User: The target is a cysteine-rich CPCC domain-containing protein from Deinococcus.

Target sequence: MTEEEKRACRVCGLLDPPPYFPYGEDGFSWDFDICDCCGVMHGYEDITVEGARAYRQQWLAAGGVWQHPSSQPPPEQWDLQQQLSHIPTPFK

Starting nanobody, numbered sequentially along its chain: QVQLQESGGGLVQAGDSLRLSCAASGRNLNIIYMGWFRQAPGKEREFVAASNSGTKYADSVKGRFTISRNNAKNTVYLQMNSLKPEDTAVYYCVAVYNDGDGTFDYDNLEAYWGQGTQVTVSS

Predicted complex (target, then binder):
């Protein structure tokens, strides 16, 4: 898993600024924080590949809306499809 | 397959302490993390504490609750001090493990949840 993939939310692909790793550098050290974009808790709904995909399907079906803009506002040129491209390959 | 045995719940008064236990059993366990979540009536299940590469706590329990783990017994404990009525909930243990042949792979991750133990704190 690349450095960029280690930074990405496994549900929605959100990249936080380095050196932040929501799953640790080893990929198995969940931080239990909530992704500001999709609302998943890292270490709860996204533990398994199946869980991450199920949460993503529900979030996208509801419109793929940024869930916590007060905590982290979306970038001004935010693009959903570009963000989804950052999802680490095992979790796509 | 993992089985979780939770214990230690009960009815106590505000200010009291309780200690929850959760023991994981099964063949070839490679436990990555164990933790506790809770669900109060009419509320969504919420994170309480986890023992992973370190300890993590929800803000609402920091300083009052302590998670500890005995890796030799695959057992996690939650020491709950200074209990408040707001701590009333069913407490669920979770164990995340790798179901593979010792190879860490994202496809082999499994999460197993306990049946829950009721904690009730009266004022």
């Amino acid at each position: 898993m690349t450095e960029e993939e280690k930074r990405a939310c496994r549900v929605c692909g959100l990249l936080d600024p380095p050196p932040y790793f929501p799953y640790g550098e080893d990929g198995f050290s969940w931080d239990f924080d909530i992704c500001d974009c999709c609302g998943v808790m890292h270490g709860y709904e996204d533990i398994t590949v199946e869980g991450a995909r199920a949460y993503r399907q529900q979030w996208l079906a509801a419109g793929g809306v940024w869930q916590h803009p007060s905590s982290q506002p979306p970038p001004e040129q935010w693009d959903l499809q570009q963000q989804l491209s950052h999802i680490p390959t095992p979790f796509k | 397959q993992v089985q979780l045995q939770e214990s230690g719940g009960g009815l106590v008064q505000a200010g009291d302490s309780l200690r929850l236990s959760c023991a994981a059993s099964g063949r070839n366990l490679n436990i990555i993390y164990m933790g506790w979540f809770r669900q109060a009536p009419g509320k969504e299940r919420e994170f309480v504490a986890a023992s992973n590469s370190g300890t993590k706590y929800a803000d609402s329990v920091k300083g009052r609750f302590t998670i500890s783990r005995n890796n030799a017994k695959n057992t996690v404990y939650l020491q709950m001090n200074s209990l408040k009525p707001e701590d009333t909930a069913v407490y669920y243990c979770v164990a995340v493990y790798n179901d593979g042949d010792g190879t860490f792979d994202y496809d082999n991750l499994e999460a197993y949840w306990g049946q829950g133990t009721q904690v009730t704190v009266s004022s």

Every structure and binding effect described here is computed rather than measured.

What happens when the binder takes Y to N at position 106 and L to N at position 109?

Expert: Predicted binding is far weaker. In the starting design, both CDR3 residues lie against target F28, with Y106 also reaching the target's M1, R10, P90 and F91, and L109 its W30. With two small, polar asparagines, the binder cannot be placed reliably. Lost hydrophobic contact is a likely cause, though neither edit can be singled out.

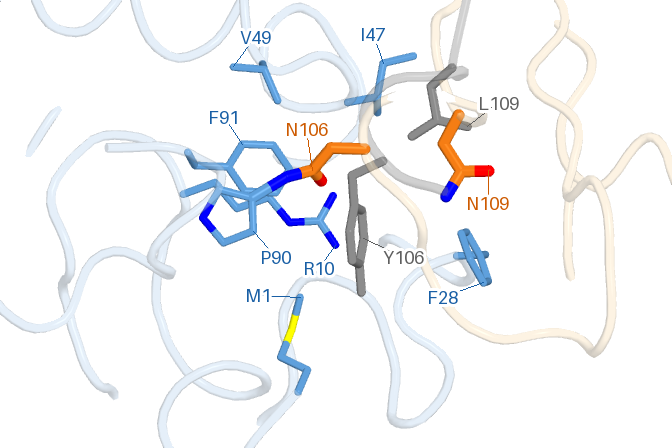
Y to N at position 106 and L to N at position 109, with old side chains gray, new ones orange and target residues, including F28, P90 and F91, blue. Each close-up shows one of several predicted models, with close polar atoms joined by dashes; the text follows the consensus of the predictions, so the two can differ.

User: What about S to R at position 53 with D to E at position 107?

Expert: This is a predicted gain, and becomes the best design so far. In CDR2, a hydrogen bond to target S29 gives way to a salt bridge with target D26, while residue 107 only grazes target V49 either way. Binder F37 gains contact with target F32, and binder R45 with target M41 and the G39 backbone, although binder N52 loses its hydrogen bond to the target's W30 backbone. The new charge pair plausibly helps, but neither edit is tested alone.

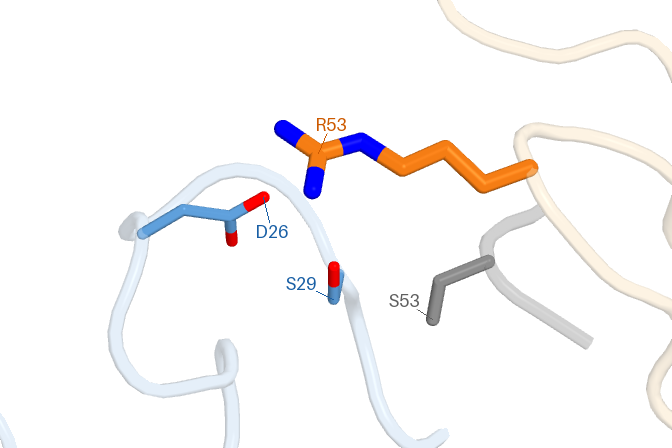
S to R at position 53, beside target D26 and S29.

User: On that design, how do V to F at position 96 and Y to Q at position 106 fare?

Expert: They bring a large predicted loss. Binder V96 normally touches target I47, and Y106 rests against target M1, F28, P90 and F91. The variant has no dependable pose, so crowding by phenylalanine and loss of the tyrosine ring are only possible explanations.

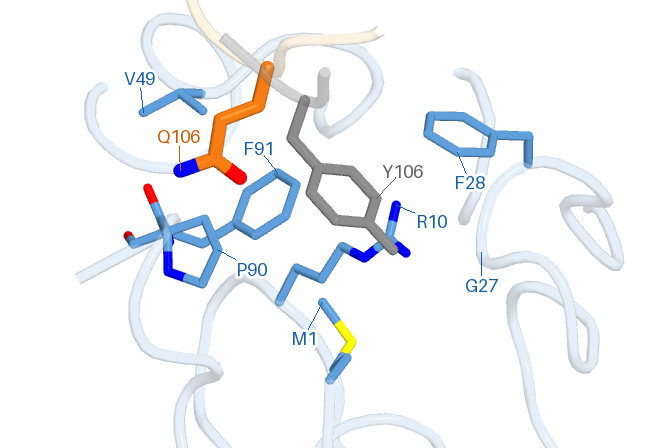
Y to Q at position 106, overlaid on the earlier design's pose near target M1, F28, P90 and F91.

User: And I to P at position 32 with K to H at position 56?

Expert: Predicted binding is much weaker, and the binder's placement becomes uncertain. Before the edits, I32 in CDR1 contacts target F28 and W30, while K56 lies along target F32 and hydrogen-bonds to the W30 backbone. Proline may distort the loop, and histidine may lack lysine's reach.

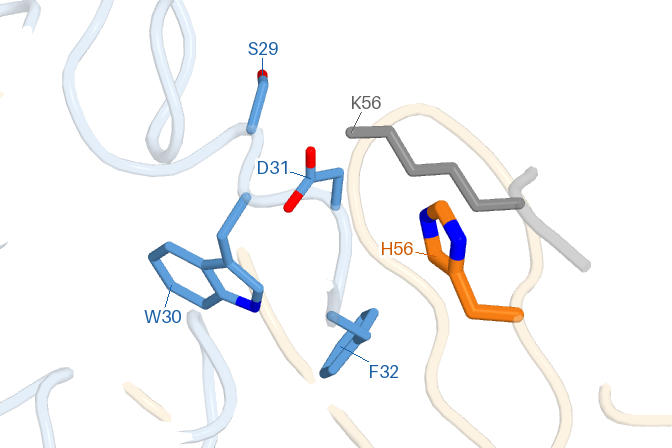
K to H at position 56, near target W30 and F32.

User: What does Y to K at position 33 do?

Expert: It causes a large predicted loss. The tyrosine sits against target W30 and F32 and hydrogen-bonds to the target's G43 backbone. Lysine yields no trustworthy pose, perhaps because a flexible, charged chain is a poor substitute for a ring among aromatic neighbours.

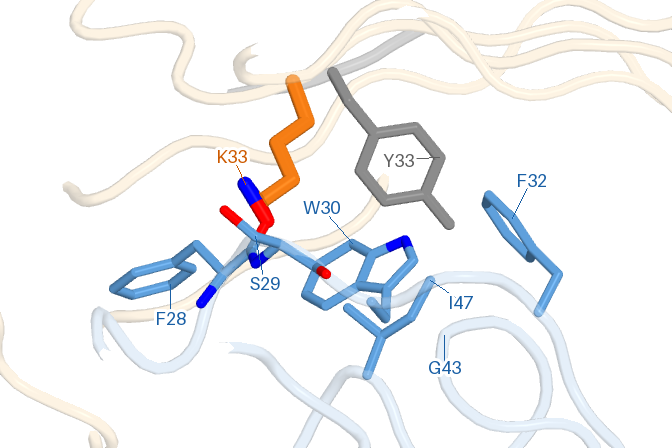
Y to K at position 33, among target W30, F32 and G43.

User: How about T to L at position 55?

Expert: Predicted binding is weaker. Neither side chain keeps a contact with the target, so the effect seems indirect. Binder N52 and R53 gain packing against target S29 and D26 respectively, but binder F37 loses target F32, and binder R45 loses target M41 and the G39 backbone. The interface may shift at the framework's expense.

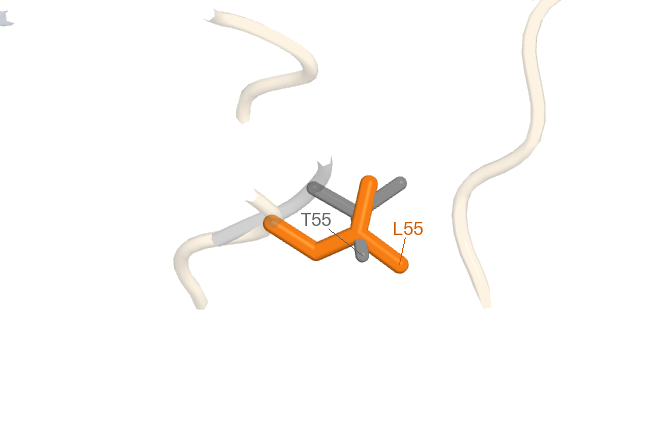
T to L at position 55, with no target residue close enough to draw.

User: What comes of N to G at position 52?

Expert: Predicted binding is stronger, so this edit joins those at 53 and 107 in the best design so far. The asparagine by now only brushes target F28 and S29, and glycine makes no lasting contact. Its neighbour R53, however, now lies against target D26 as well as forming the salt bridge. Removing the side chain may give the loop the room or flexibility to seat that arginine.

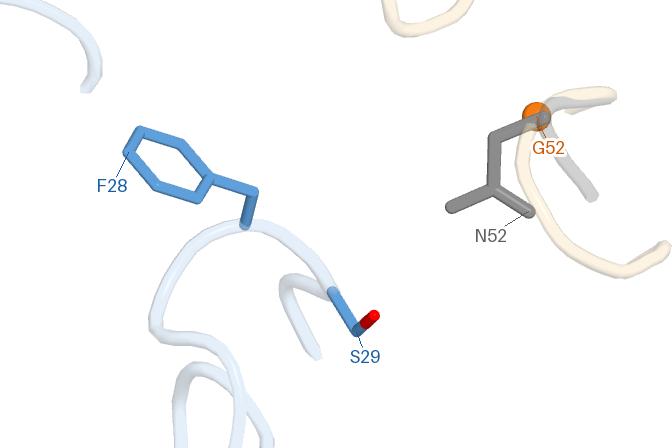
N to G at position 52, near target F28 and S29.

User: From there, what about Y to H at position 33?

Expert: The predicted loss is large, with no reliable pose. Histidine keeps a ring but is smaller and more polar, so it may be unable to cover target W30 and F32 while reaching the G43 backbone as tyrosine does.

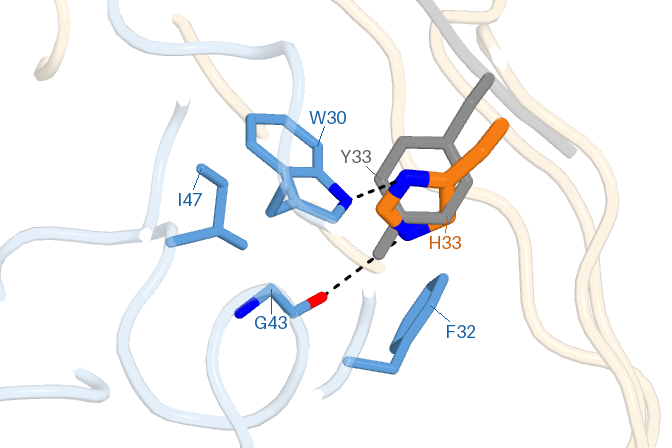
Y to H at position 33, among target W30, F32, G43 and I47.

User: How do K to Y at position 56 and Y to R at position 106 do together?

Expert: Predicted binding is far weaker. The edits replace the lysine that bonds to the target's W30 backbone and put a charge where tyrosine meets the target's nonpolar M1, F28, P90 and F91. Either could be responsible, and the modelled complex is too uncertain to show new contacts.

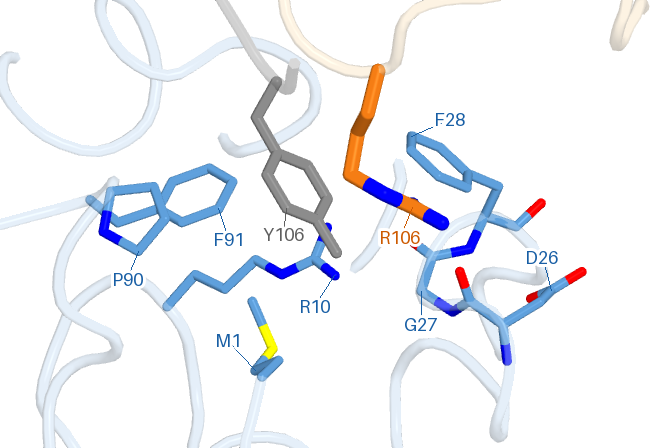
Y to R at position 106, overlaid on the earlier design's pose near target M1, F28, P90 and F91.

User: And K to F at position 56 alone?

Expert: That gives a large predicted loss. Phenylalanine keeps contact with target F32 and adds D31, but the hydrogen bond to the target's W30 backbone disappears. Although binder V96 gains target W30, binder F37 loses target F32 and M41, and binder R45 loses its bond to target G39. Packing at 56 apparently cannot replace lysine's hydrogen-bond donor.

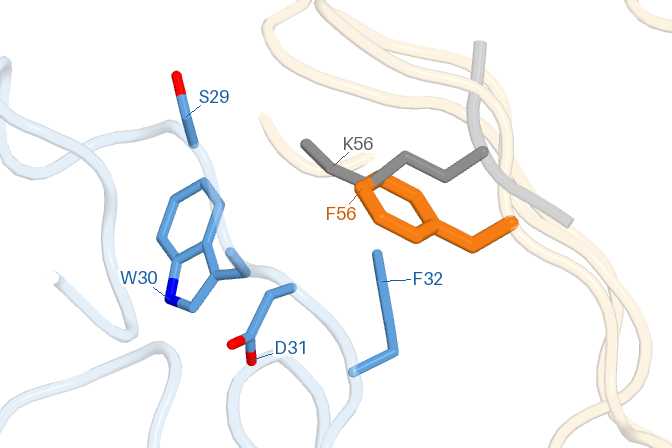
K to F at position 56, beside target W30, D31 and F32.

User: What is the effect of E to K at position 110?

Expert: Predicted binding weakens sharply. The glutamate only skims target T48 and the lysine has no consistent partner, so local contacts do not explain it. Farther away, binder R45 loses its hydrogen bond to target G39, its packing against M41 and its salt bridge with target E45. The charge reversal may disturb that framework patch indirectly.

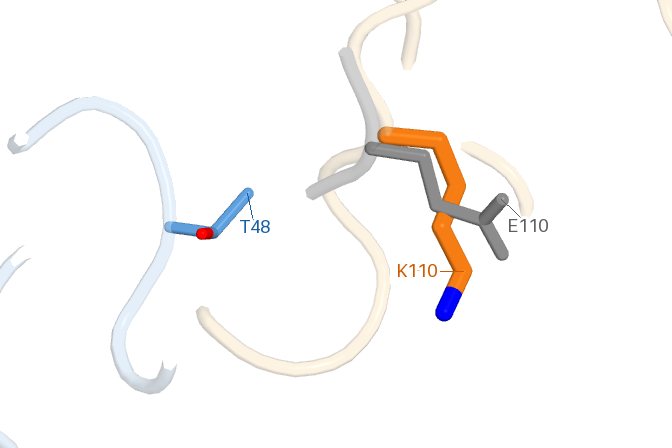
E to K at position 110, near target T48.

User: What about Y to D at position 106 with L to F at position 109?

Expert: A large predicted loss follows, and no convincing pose emerges. Both original residues cover target F28, with L109 also meeting target W30. Aspartate would be costly to bury on this hydrophobic surface, and phenylalanine may be too bulky, but their effects cannot be separated.

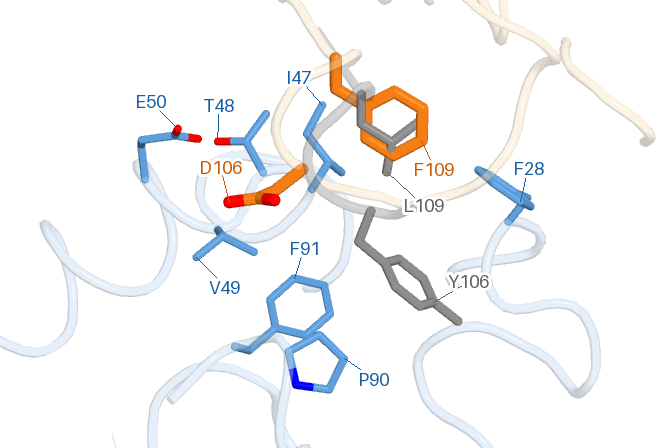
Y to D at position 106 and L to F at position 109, near target F28, P90 and F91.

User: How does T to L at position 55 fare on the best design so far?

Expert: Predicted binding is essentially unchanged, and the edit is not kept. Neither residue engages the target, and no other contacts change. The same edit gives a predicted loss when the binder has N52 rather than G52, so its cost seems to depend on the surrounding loop.

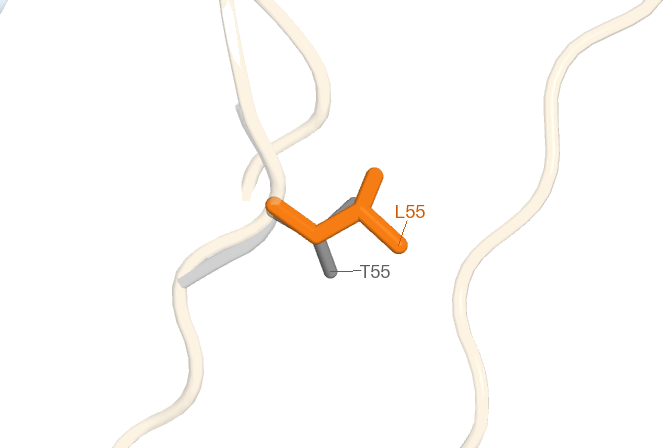
T to L at position 55, with no target residue near enough to show.

User: What happens with I to L at position 32 and Y to E at position 33?

Expert: Predicted binding is much weaker. Leucine preserves the contacts with target F28 and W30. Glutamate touches and hydrogen-bonds to target W30, but lacks tyrosine's contacts with target F32 and G43. Binder V96 gains target W30, while binder R45 loses target G39, M41 and E45. Given the other results at 33, losing tyrosine is the likelier cause, though this pair does not isolate it.

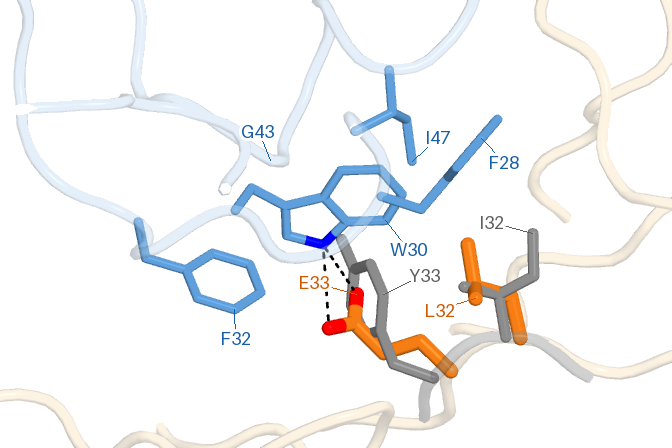
I to L at position 32 and Y to E at position 33, among target F28, W30, F32 and G43.

User: And A to P at position 111?

Expert: The result is a large predicted loss. Alanine fits against target I47, whereas the proline variant cannot be positioned with confidence. Proline restricts the backbone and removes its amide hydrogen, which may reshape the end of CDR3.

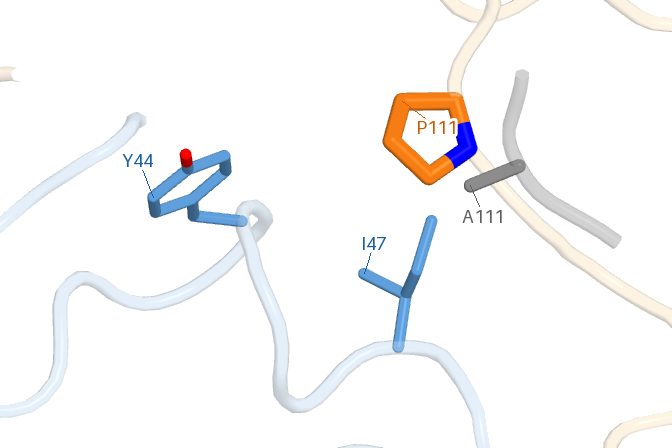
A to P at position 111, near target Y44 and I47.

User: What do T to F at position 103 and Y to I at position 106 do?

Expert: Predicted binding stays about level, so neither is carried forward. Residue 103 has no stable target contact in either form. Isoleucine retains target M1, F28 and F91 and trades P90 for G27, while binder E107 picks up target P90. This suggests that a nonpolar side chain can serve at 106 without a ring, although a contribution from F103 cannot be excluded.

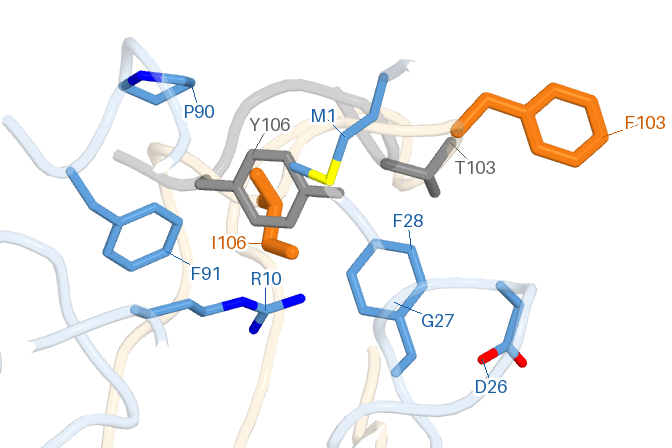
T to F at position 103 and Y to I at position 106, with target M1, G27, F28, P90 and F91.

User: How about K to N at position 56 with T to M at position 103?

Expert: Predicted binding is far weaker, with no dependable pose. Since T103 has no regular target partner, suspicion falls on position 56, where asparagine may be too short to lie along target F32 and reach the W30 backbone. The methionine could also contribute.

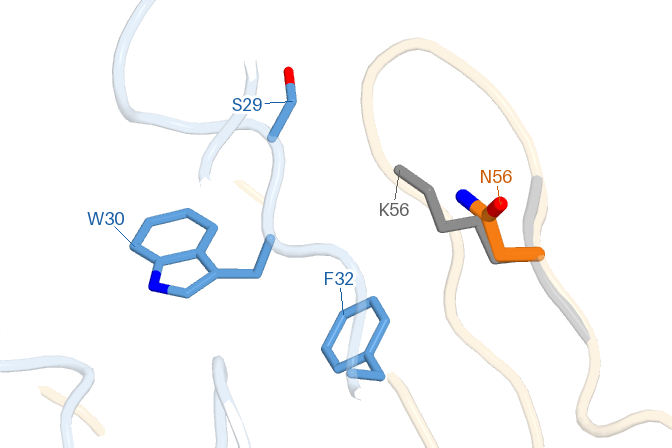
K to N at position 56, overlaid on the earlier design's pose near target S29, W30 and F32.

User: Which design is best overall?

Expert: It is the one combining N to G at position 52, S to R at position 53 and D to E at position 107. Its predicted binding is far stronger than the starting design's, and its interface is modelled with confidence.

Final sequence: QVQLQESGGGLVQAGDSLRLSCAASGRNLNIIYMGWFRQAPGKEREFVAASGRGTKYADSVKGRFTISRNNAKNTVYLQMNSLKPEDTAVYYCVAVYNDGDGTFDYENLEAYWGQGTQVTVSS

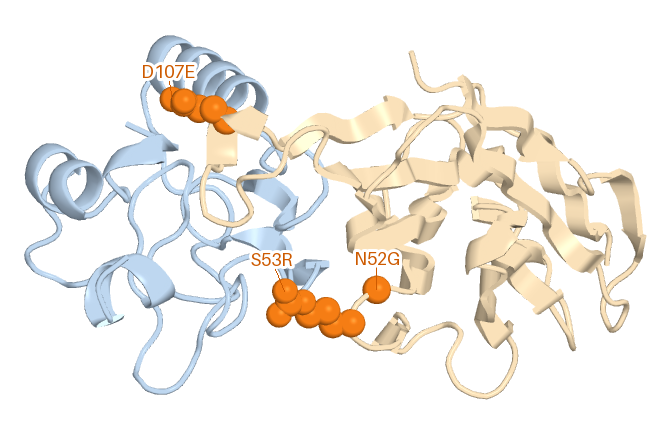
The whole final complex, with the target pale blue, the binder pale orange and the side chains that differ from the start as orange spheres.

User: What does this target want from a binder?

Expert: The predictions favor hydrophobic cover for the target's F28, W30 and F32, supplied by binder I32, Y33, F47, A50, Y106 and L109. Position 33 appears to need tyrosine's combination of ring and hydrogen bond, and 56 lysine's long chain and donor tip. Position 106 seems to accept tyrosine or isoleucine. In CDR2, the favored arrangement has arginine at 53 pairing with target D26, and glycine beside it at 52.

The framework carries part of the modelled interface too. Binder F37, R45 and W113 gather around target Y44, with R45 also engaging target G39, M41 and E45, while the small binder residues V96 and A111 in CDR3 meet target I47.

The predictions argue against replacing binder Y33 or K56, reversing the charge at 110, or putting proline at 111. They also disfavor charged or amide side chains at 106 and proline at 32, though that evidence comes only from paired edits.